The target is a GNAT family N-acetyltransferase from Paenibacillus.

Target sequence: MRINEIFDSTPLMETSRLLLRKLSVEDAEEYFSLASNPLAAKHTIWNAHITIEDSISYLSGLQAKMDHGQAFHWGIIDKATGTFIGRVGFIHFDTLHRLSEVGFALHCDWWGQGIMSEAALPMIRYGFEELGLNRIEGRCNADNLASERVLLKIGMTFEGILRRQLKIKDEFIDQKMYAILNSDFNELQDGALGRIKGI

Starting nanobody (VHH), numbered sequentially like the target: QVQLVESGGGLVQAGGSLRLSCAASGSIISVNWMGWYRQAPGKQRELVATIEKKGRTAYADSVKGRFTISRDNAKNTVYLQMNSLKPEDTAVYYCRHISIVDGIVFDYWGQGTQVTVSS

Backbone model:
């Protein structure tokens, strides 16, 4: 696996609407705007941020993981406004089994516009093509329909319910497990090119 | 009528430095972000450096630590300082500006400047 050789740099990526660049502690002010909204924290293990210092601390923790090759996190920049609007990333790795999990958050003003699925696809491609992953997982609270829709849109397959897997806001919550395999991703790319008559 | 004009390209030996400039002709009221791209012969155009509205910079892995993007808003100019140049940096370099005026997105590209790095 080439994770350690590539990981230190978290590649710059672009979509039609978005720039994806390495998440930084310098994003704390904009991240606070996202994380201070109670709706953004509703389904998460973290509580809504009360002060900018909460956001600095959170981003510093992510930076430390990235510095040690334990995570890859991108800040999502809306090109039209030039503003930081969210994050997407690989929240941990199992290098022996070539496995990772996606995590994401988006400012609520940008929900419902297909932004997160647009941001996640180039990251998933990077995970398979450059990091050599075999499997990328996604989890969501069983009642988090918006996150589930993102997982479906990026081509993940439902694998089951992990009963009461996570403690969130002092309750044990069922998690829906989704995954996409490298082989699934290759078929999706072939399907995306399927409108071009065969080779 | 805004045109972006790149300058500062040329031939340089490996290990050398160049500074690219991208000047806007005409009036650009607000720049949301700026970027430098490059295209080597037979390759896809790739983004190499960006600078956001608030000044946050980001770089492609292949140039990180060697290239520095900056801007001078009074001159409507963006720069790319390229140090420790390698033969693989040989490409046509393009600048790009995105701005919003009255809710309309304007996406400007320069014509390109050739950078050639000899070994």
């Amino acid at each position: 696996m080439r994770i350690n050789e590539i990981f230190d740099s978290t590649p710059l990526m672009e979509t039609s609407r978005l720039l994806l660049r390495k998440l930084s502690v310098e994003d704390a002010e904009e991240y606070f705007s996202l994380a201070s909204n109670p709706l953004a924290a509703k389904h998460t293990i973290w509580n809504a941020h009360i002060t900018i210092e909460d956001s600095i601390s959170y981003l510093s923790g992510l930076q430390a993981k990235m510095d040690h090759g334990q995570a890859f996190h991108w800040g999502i920049i809306d090109k039209a406004t030039g503003t930081f609007i969210g994050r997407v990333g690989f929240i941990h790795f199992d290098t022996l089994h070539r496995l990772s999990e996606v995590g994401f958050a988006l400012h609520c003003d940008w929900w419902g516009q297909g932004i997160m699925s647009e941001a996640a696809l180039p990251m998933i491609r990077y995970g398979f093509e450059e990091l050599g992953l075999n499997r990328i997982e996604g989890r969501c609270n069983a009642d988090n329909l918006a996150s589930e829709r993102v997982l479906l849109k990026i081509g993940m397959t439902f694998e089951g319910i992990l009963r009461r897997q996570l403690k969130i806001k002092d309750e044990f919550i069922d998690q829906k497990m989704y995954a996409i395999l490298n082989s699934d991703f290759n078929e999706l790319q072939d399907g995306a090119l399927g409108r071009i008559k065969g080779i | 009528q805004v045109q972006l004009v790149e300058s500062g390209g040329g031939l340089v030996q490996a290990g050398g430095s160049l500074r690219l400039s991208c000047a806007a002709s005409g009036s650009i009221i607000s720049v949301n972000w700026m970027g430098w791209y490059r295209q080597a012969p037979g390759k896809q155009r790739e983004l190499v450096a960006t600078i956001e509205k608030k000044g946050r910079t980001a770089y492609a892995d292949s140039v990180k630590g060697r290239f520095t993007i900056s801007r001078d808003n009074a001159k409507n100019t963006v720069y790319l300082q390229m140090n420790s140049l390698k033969p693989e940096d040989t490409a046509v370099y393009y600048c790009r500006h995105i701005s919003i005026v009255d809710g309309i997105v304007f996406d400007y590209w320069g014509q390109g400047t050739q950078v050639t790095v000899s070994s």

All structures and binding outcomes here are computed rather than measured, with each mutation judged from a predicted complex.

The first mutant combines Y59D in the binder's CDR2 with I98F in CDR3. Y59 only grazes target L12, while I98 rests against target K79. The predicted verdict on the pair is reduced binding relative to the starting design, which remains the baseline. The mutant cannot be placed reliably on the target. A ring might crowd K79, or the new charge might be unwelcome, but the two effects cannot be separated.

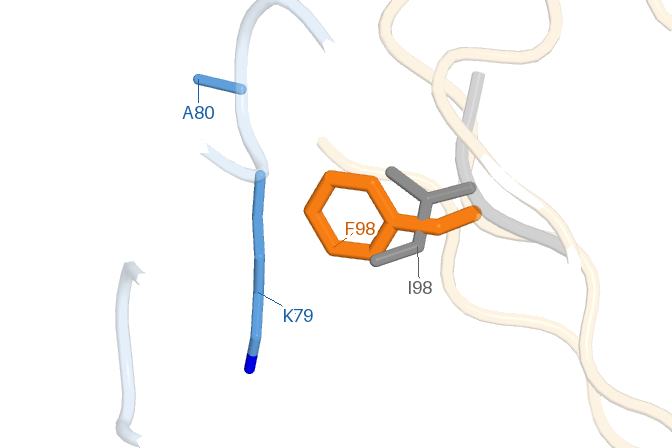
I98F near target K79 and A80, with the old side chain in gray, the new one in orange and target residues in blue. These views use one predicted model apiece and draw its polar contacts as dashes; some don't hold up in repeat predictions, and the text doesn't count them.

R56Q changes a CDR2 arginine that forms a salt bridge with target E26 and a hydrogen bond with S24, while lying near the target's likewise positive R21. Our model estimates that R56Q diminishes binding, so the baseline stands. The complex becomes uncertain. Glutamine cannot keep the salt bridge, which may matter in this sequence background.

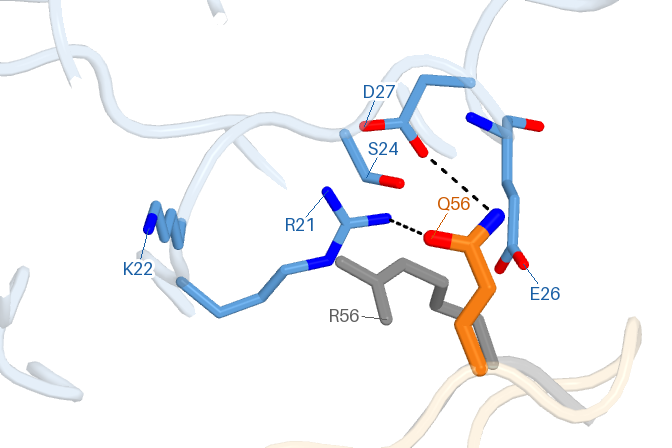
R56Q with target R21, S24, E26 and D27.

R56S replaces the same arginine, the partner of target S24 and E26, with a much shorter residue. Predicted binding strength seems lower than for the baseline, and R56 stays. Again no dependable arrangement emerges. Relieving any repulsion from target R21 is apparently not enough by itself.

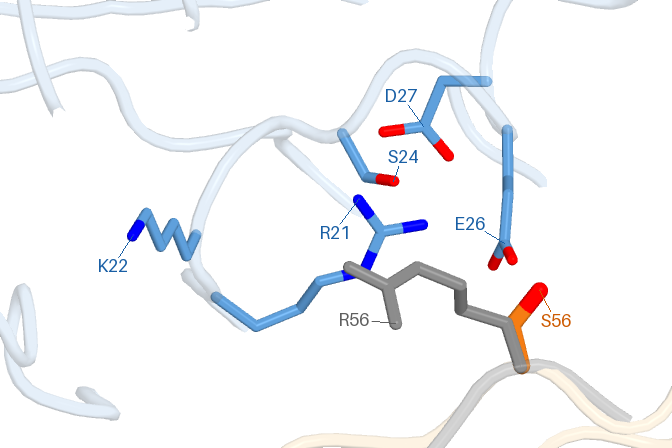
R56S with target R21, S24, E26 and D27.

R96G removes a CDR3 side chain that pairs with target E14 and sits near the positive K79. Following R96G, the modelled complex shows impaired binding, and the mutation is dropped. The binder's position is no longer well defined. Losing the salt bridge is a plausible cause, and glycine may also loosen the base of CDR3.

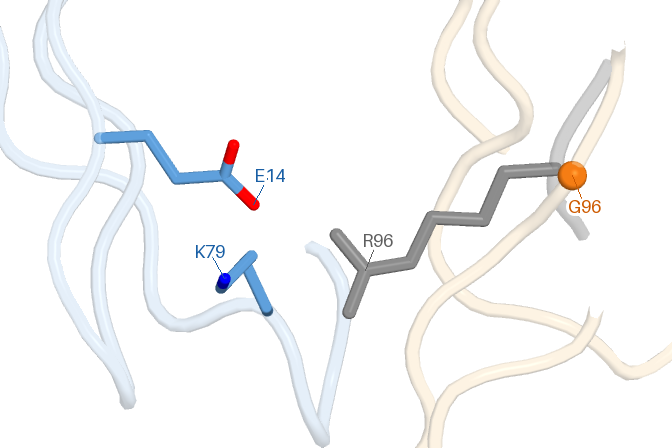
R96G with target E14 and K79.

A58E puts an acid in CDR2 where alanine lies against R21, on a target strand. The computed verdict is reduced binding, so A58 is kept. Glutamate could in principle pair with arginine, but no trustworthy complex forms. The spot may be too tight for a long, charged side chain.

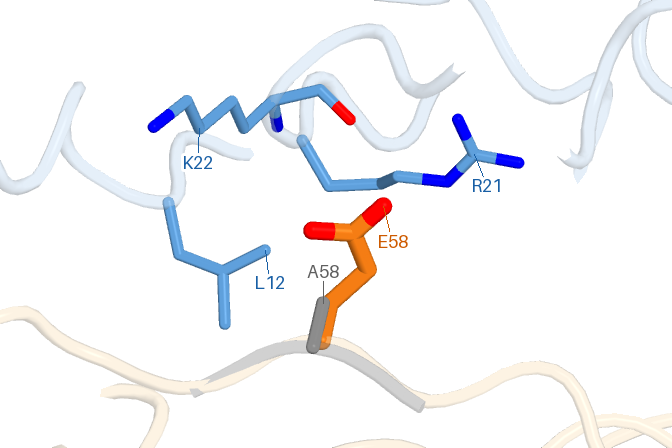
A58E with target L12, R21 and K22.

I100L alters a CDR3 residue that leans on A80 and T81 in a target loop. Our model estimates that I100L boosts binding by a large margin, and this mutant becomes the baseline. L100 only brushes those same residues, so the contacts do not explain the gain. Moving the side-chain branch away from the backbone may let CDR3 settle more comfortably.

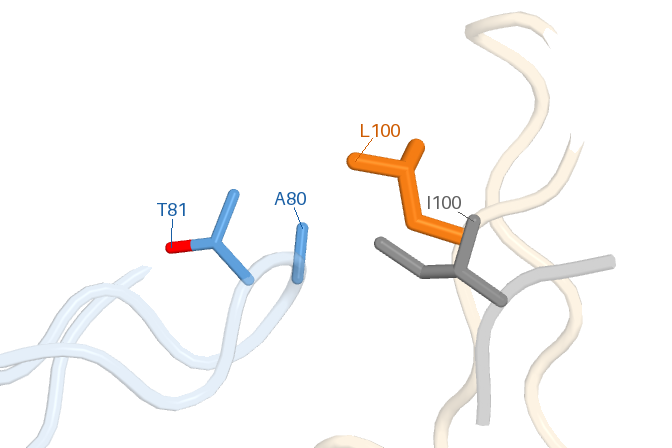
I100L with target A80 and T81.

E52D shortens a CDR2 glutamate that makes a salt bridge with target R21 and lies against I77. Predicted binding strength seems far lower than for the baseline, and E52 is retained. The mutant has no reliable placement. Since the charge is unchanged, reach is the likely issue: aspartate, a methylene shorter, may be unable to serve both R21 and I77.

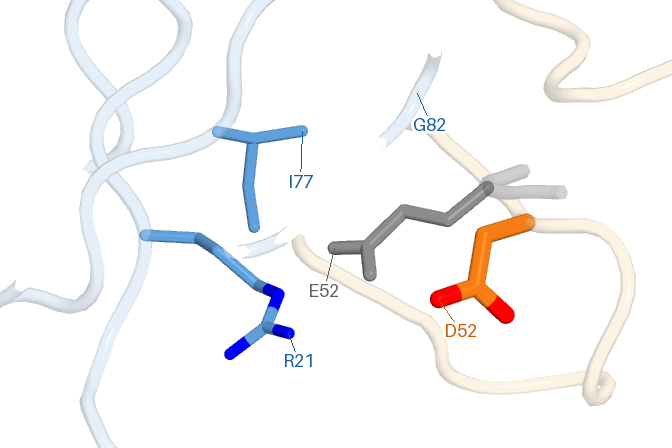
E52D with target R21, I77 and G82.

W33F trims the CDR1 aromatic that sits against target L19 and K79. Following W33F, the modelled complex shows improved binding, and the mutation joins I100L in the baseline. F33 keeps both partners, and binder A58 now also meets target L12. The smaller ring probably still covers the leucine and the lysine's hydrocarbon stem while letting the surfaces fit more closely.

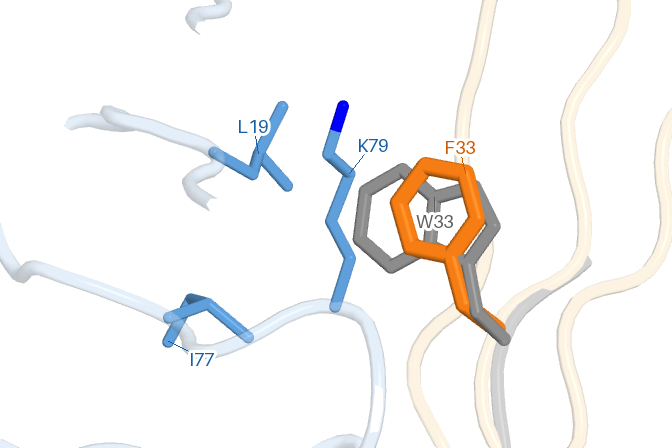
W33F with target L19, I77 and K79.

V105T adds a hydroxyl to a CDR3 position in contact with target A80. The predicted verdict is essentially unchanged binding, so the baseline keeps valine. T105 touches A80 only lightly, while binder L100 settles more firmly against it. These small shifts may offset each other.

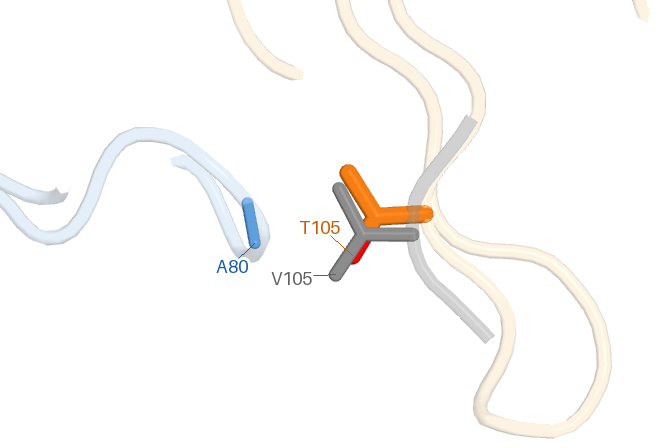
V105T with target A80.

The next mutant pairs M34S in CDR1 with R56T in CDR2. M34 has no lasting contact with the target. In the current baseline, R56 lies along target E26, hydrogen-bonds to its backbone and forms a salt bridge with D27, still close to R21. Our model estimates that the pair boosts binding, and both mutations are carried forward.

S34 stays clear of the target, and T56 just skims R21. Binder K53 gains a backbone-to-backbone hydrogen bond with target G82, and binder K54 bonds to the E26 backbone while giving up its salt bridge to E29. Binder L47 loses contact with target E14. CDR2 appears to reseat, though neither mutation can take the credit alone. Unlike the earlier glutamine and serine mutants, this one suggests that position 56 can do without a salt bridge in a suitable background.

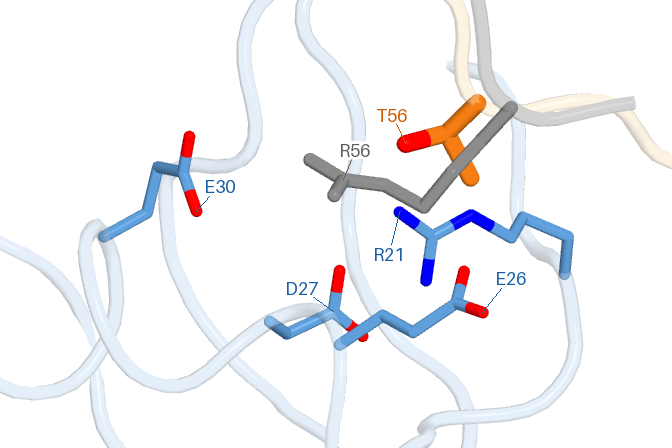
R56T with target R21, E26, D27 and E30.

I98V shortens the CDR3 isoleucine resting on target K79. Predicted binding strength seems about level with the baseline, which keeps I98. V98 makes only glancing contact with K79 and A80, suggesting that slightly less bulk is tolerable here.

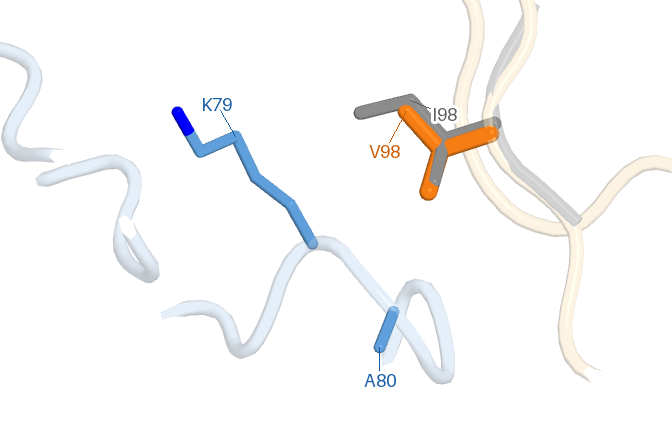
I98V with target K79 and A80.

T56K and Y59N change CDR2 together. T56 lightly touches target R21, and Y59 grazes target T10 and L12. Following these mutations, the modelled complex shows roughly unchanged binding, and neither is adopted. K56 lies against R21 and forms a salt bridge with target E26, while N59 keeps the faint contacts of tyrosine. Binder K54 regains target E29 but loses its bond to the E26 backbone. The added salt bridges may simply be a trade for what is lost.

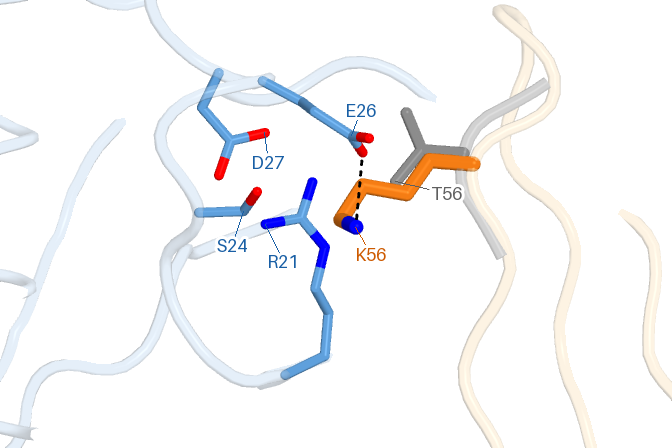
T56K with target R21, S24, E26 and D27.

Y59S comes with R96Y. Y59 is marginal to target T10 and L12, whereas R96 holds the salt bridge to target E14, near K79. The computed verdict is reduced binding, leaving the baseline as it is. S59 still brushes L12, but Y96 finds no steady partner. The missing salt bridge is the likelier cause, in line with R96G, although Y59S may contribute.

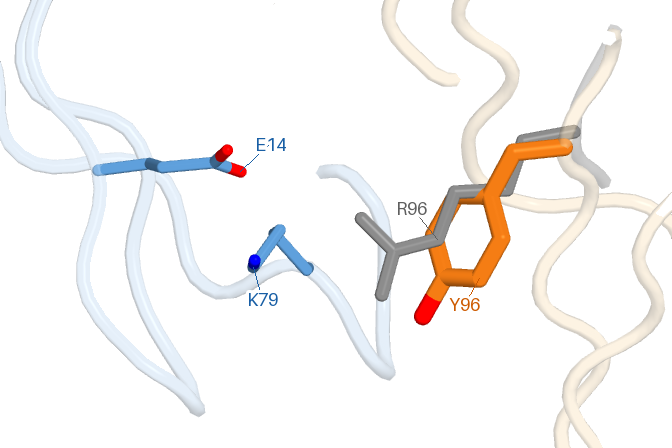
R96Y with target E14 and K79.

T56D introduces a negative charge where threonine skims target R21. Our model estimates that T56D greatly diminishes binding, and T56 stays. D56 makes no persistent contact, and binder D61 comes away from target S9. Repulsion from target E26 and D27, which basic residues at this position have reached, is a reasonable explanation.

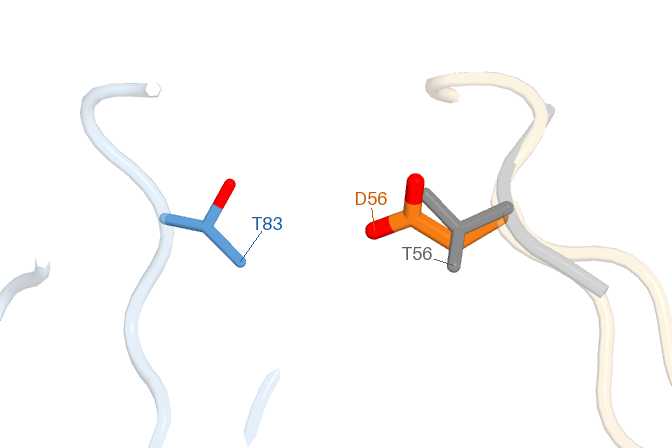
T56D with target T83.

V105T returns, now in the baseline carrying S34 and T56, where V105 still rests on target A80. Predicted binding strength again seems level with the baseline, and valine remains. T105 makes lighter contact with A80. The position appears to accept either of these similarly shaped side chains.

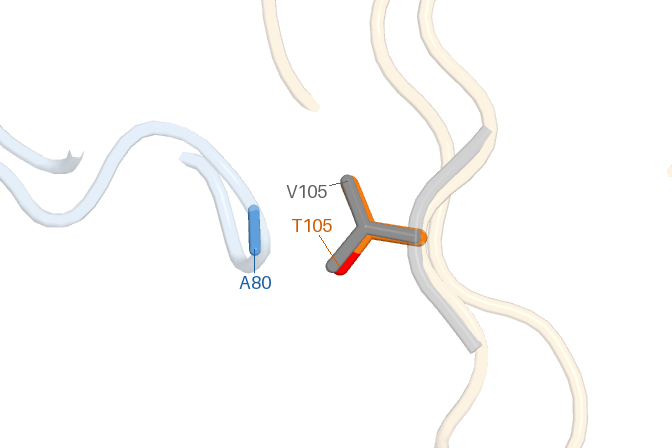
V105T with target A80.

I98W places a large aromatic where isoleucine meets target K79. Following I98W, the modelled complex shows severely impaired binding, and the mutation is discarded. No credible arrangement is found. Crowding would fit the whole series, since valine is tolerated and the mutant containing phenylalanine also fares poorly.

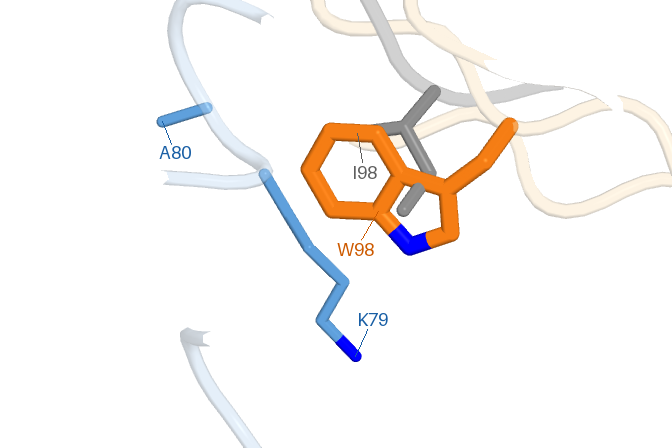
I98W with target K79 and A80.

F33A is combined with Y59L. F33 covers target L19 and K79, while Y59 only edges T10 and L12. The predicted verdict is sharply reduced binding, so neither is kept. The complex is too uncertain to read. Removing the ring probably leaves a gap over L19, but a share for Y59L cannot be excluded.

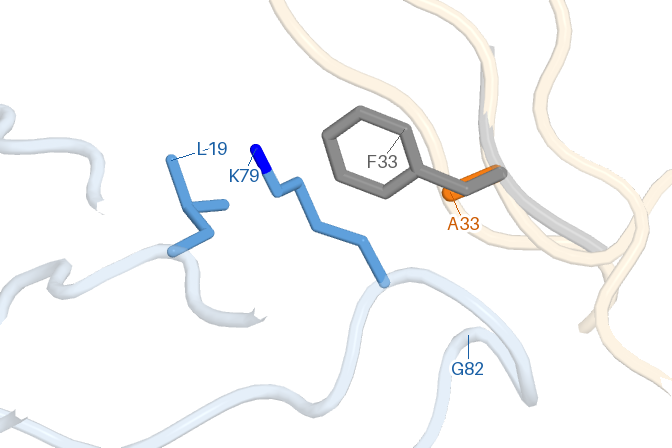
F33A with target L19, K79 and G82.

T56E and R96T alter the light contact with target R21 and the salt bridge with target E14, respectively. Our model estimates that the pair greatly diminishes binding, and the baseline holds. The binder adopts a different pose, with E56 lacking a stable partner and T96 lying against and hydrogen-bonding to target R149. An acid at 56 and the loss of R96 are each unfavorable elsewhere, so both may help dislodge the binder.

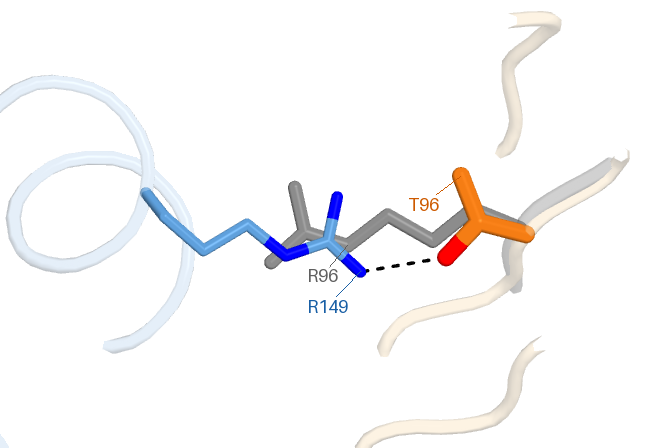
R96T with target R149.

The best design overall carries W33F, M34S, R56T and I100L. Its interface is predicted with confidence, and its computed binding is far better than that of the starting nanobody.

Final sequence: QVQLVESGGGLVQAGGSLRLSCAASGSIISVNFSGWYRQAPGKQRELVATIEKKGTTAYADSVKGRFTISRDNAKNTVYLQMNSLKPEDTAVYYCRHISLVDGIVFDYWGQGTQVTVSS

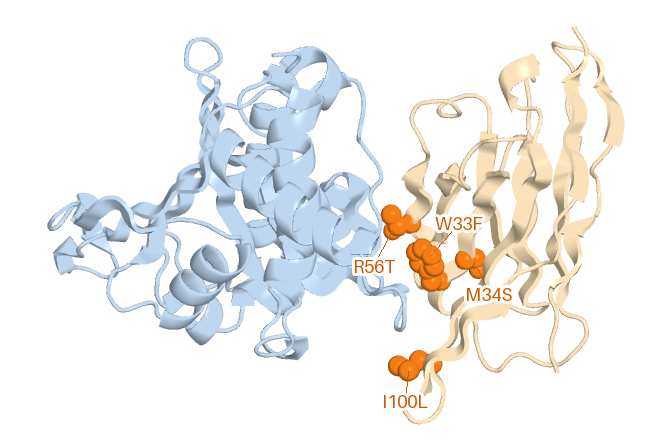
The whole final complex, with the target in pale blue, the binder in pale orange and the side chains that differ from the start as orange spheres.

For this target, the predictions favor a nonpolar patch framed by well-placed charges. Binder position 33 suits an aromatic against target L19 and K79, with phenylalanine preferred to tryptophan. Position 98 suits isoleucine or valine beside K79, and 58 suits a small residue between target L12 and R21. Near target A80, leucine is favored over isoleucine at 100, and valine or threonine serves at 105.

The charges that appear to matter most are binder E52, long enough to reach target R21, and binder R96, paired with target E14. Position 56 depends on context: threonine, introduced alongside S34, does well, and lysine with N59 does about equally. Further modelled contacts, untested by mutation, join binder N32 to target A80 and T81, Y37 to E14, L47 to L12, T50 to L19, K53 to G82, K54 to E26 and E30, and D61 to S9 and T10.

The predictions argue against acids at binder positions 56 and 58, large rings at 98, shortening E52, replacing R96 and, probably, stripping the ring from 33. They favor modest changes in shape that preserve the salt bridges to target R21 and E14.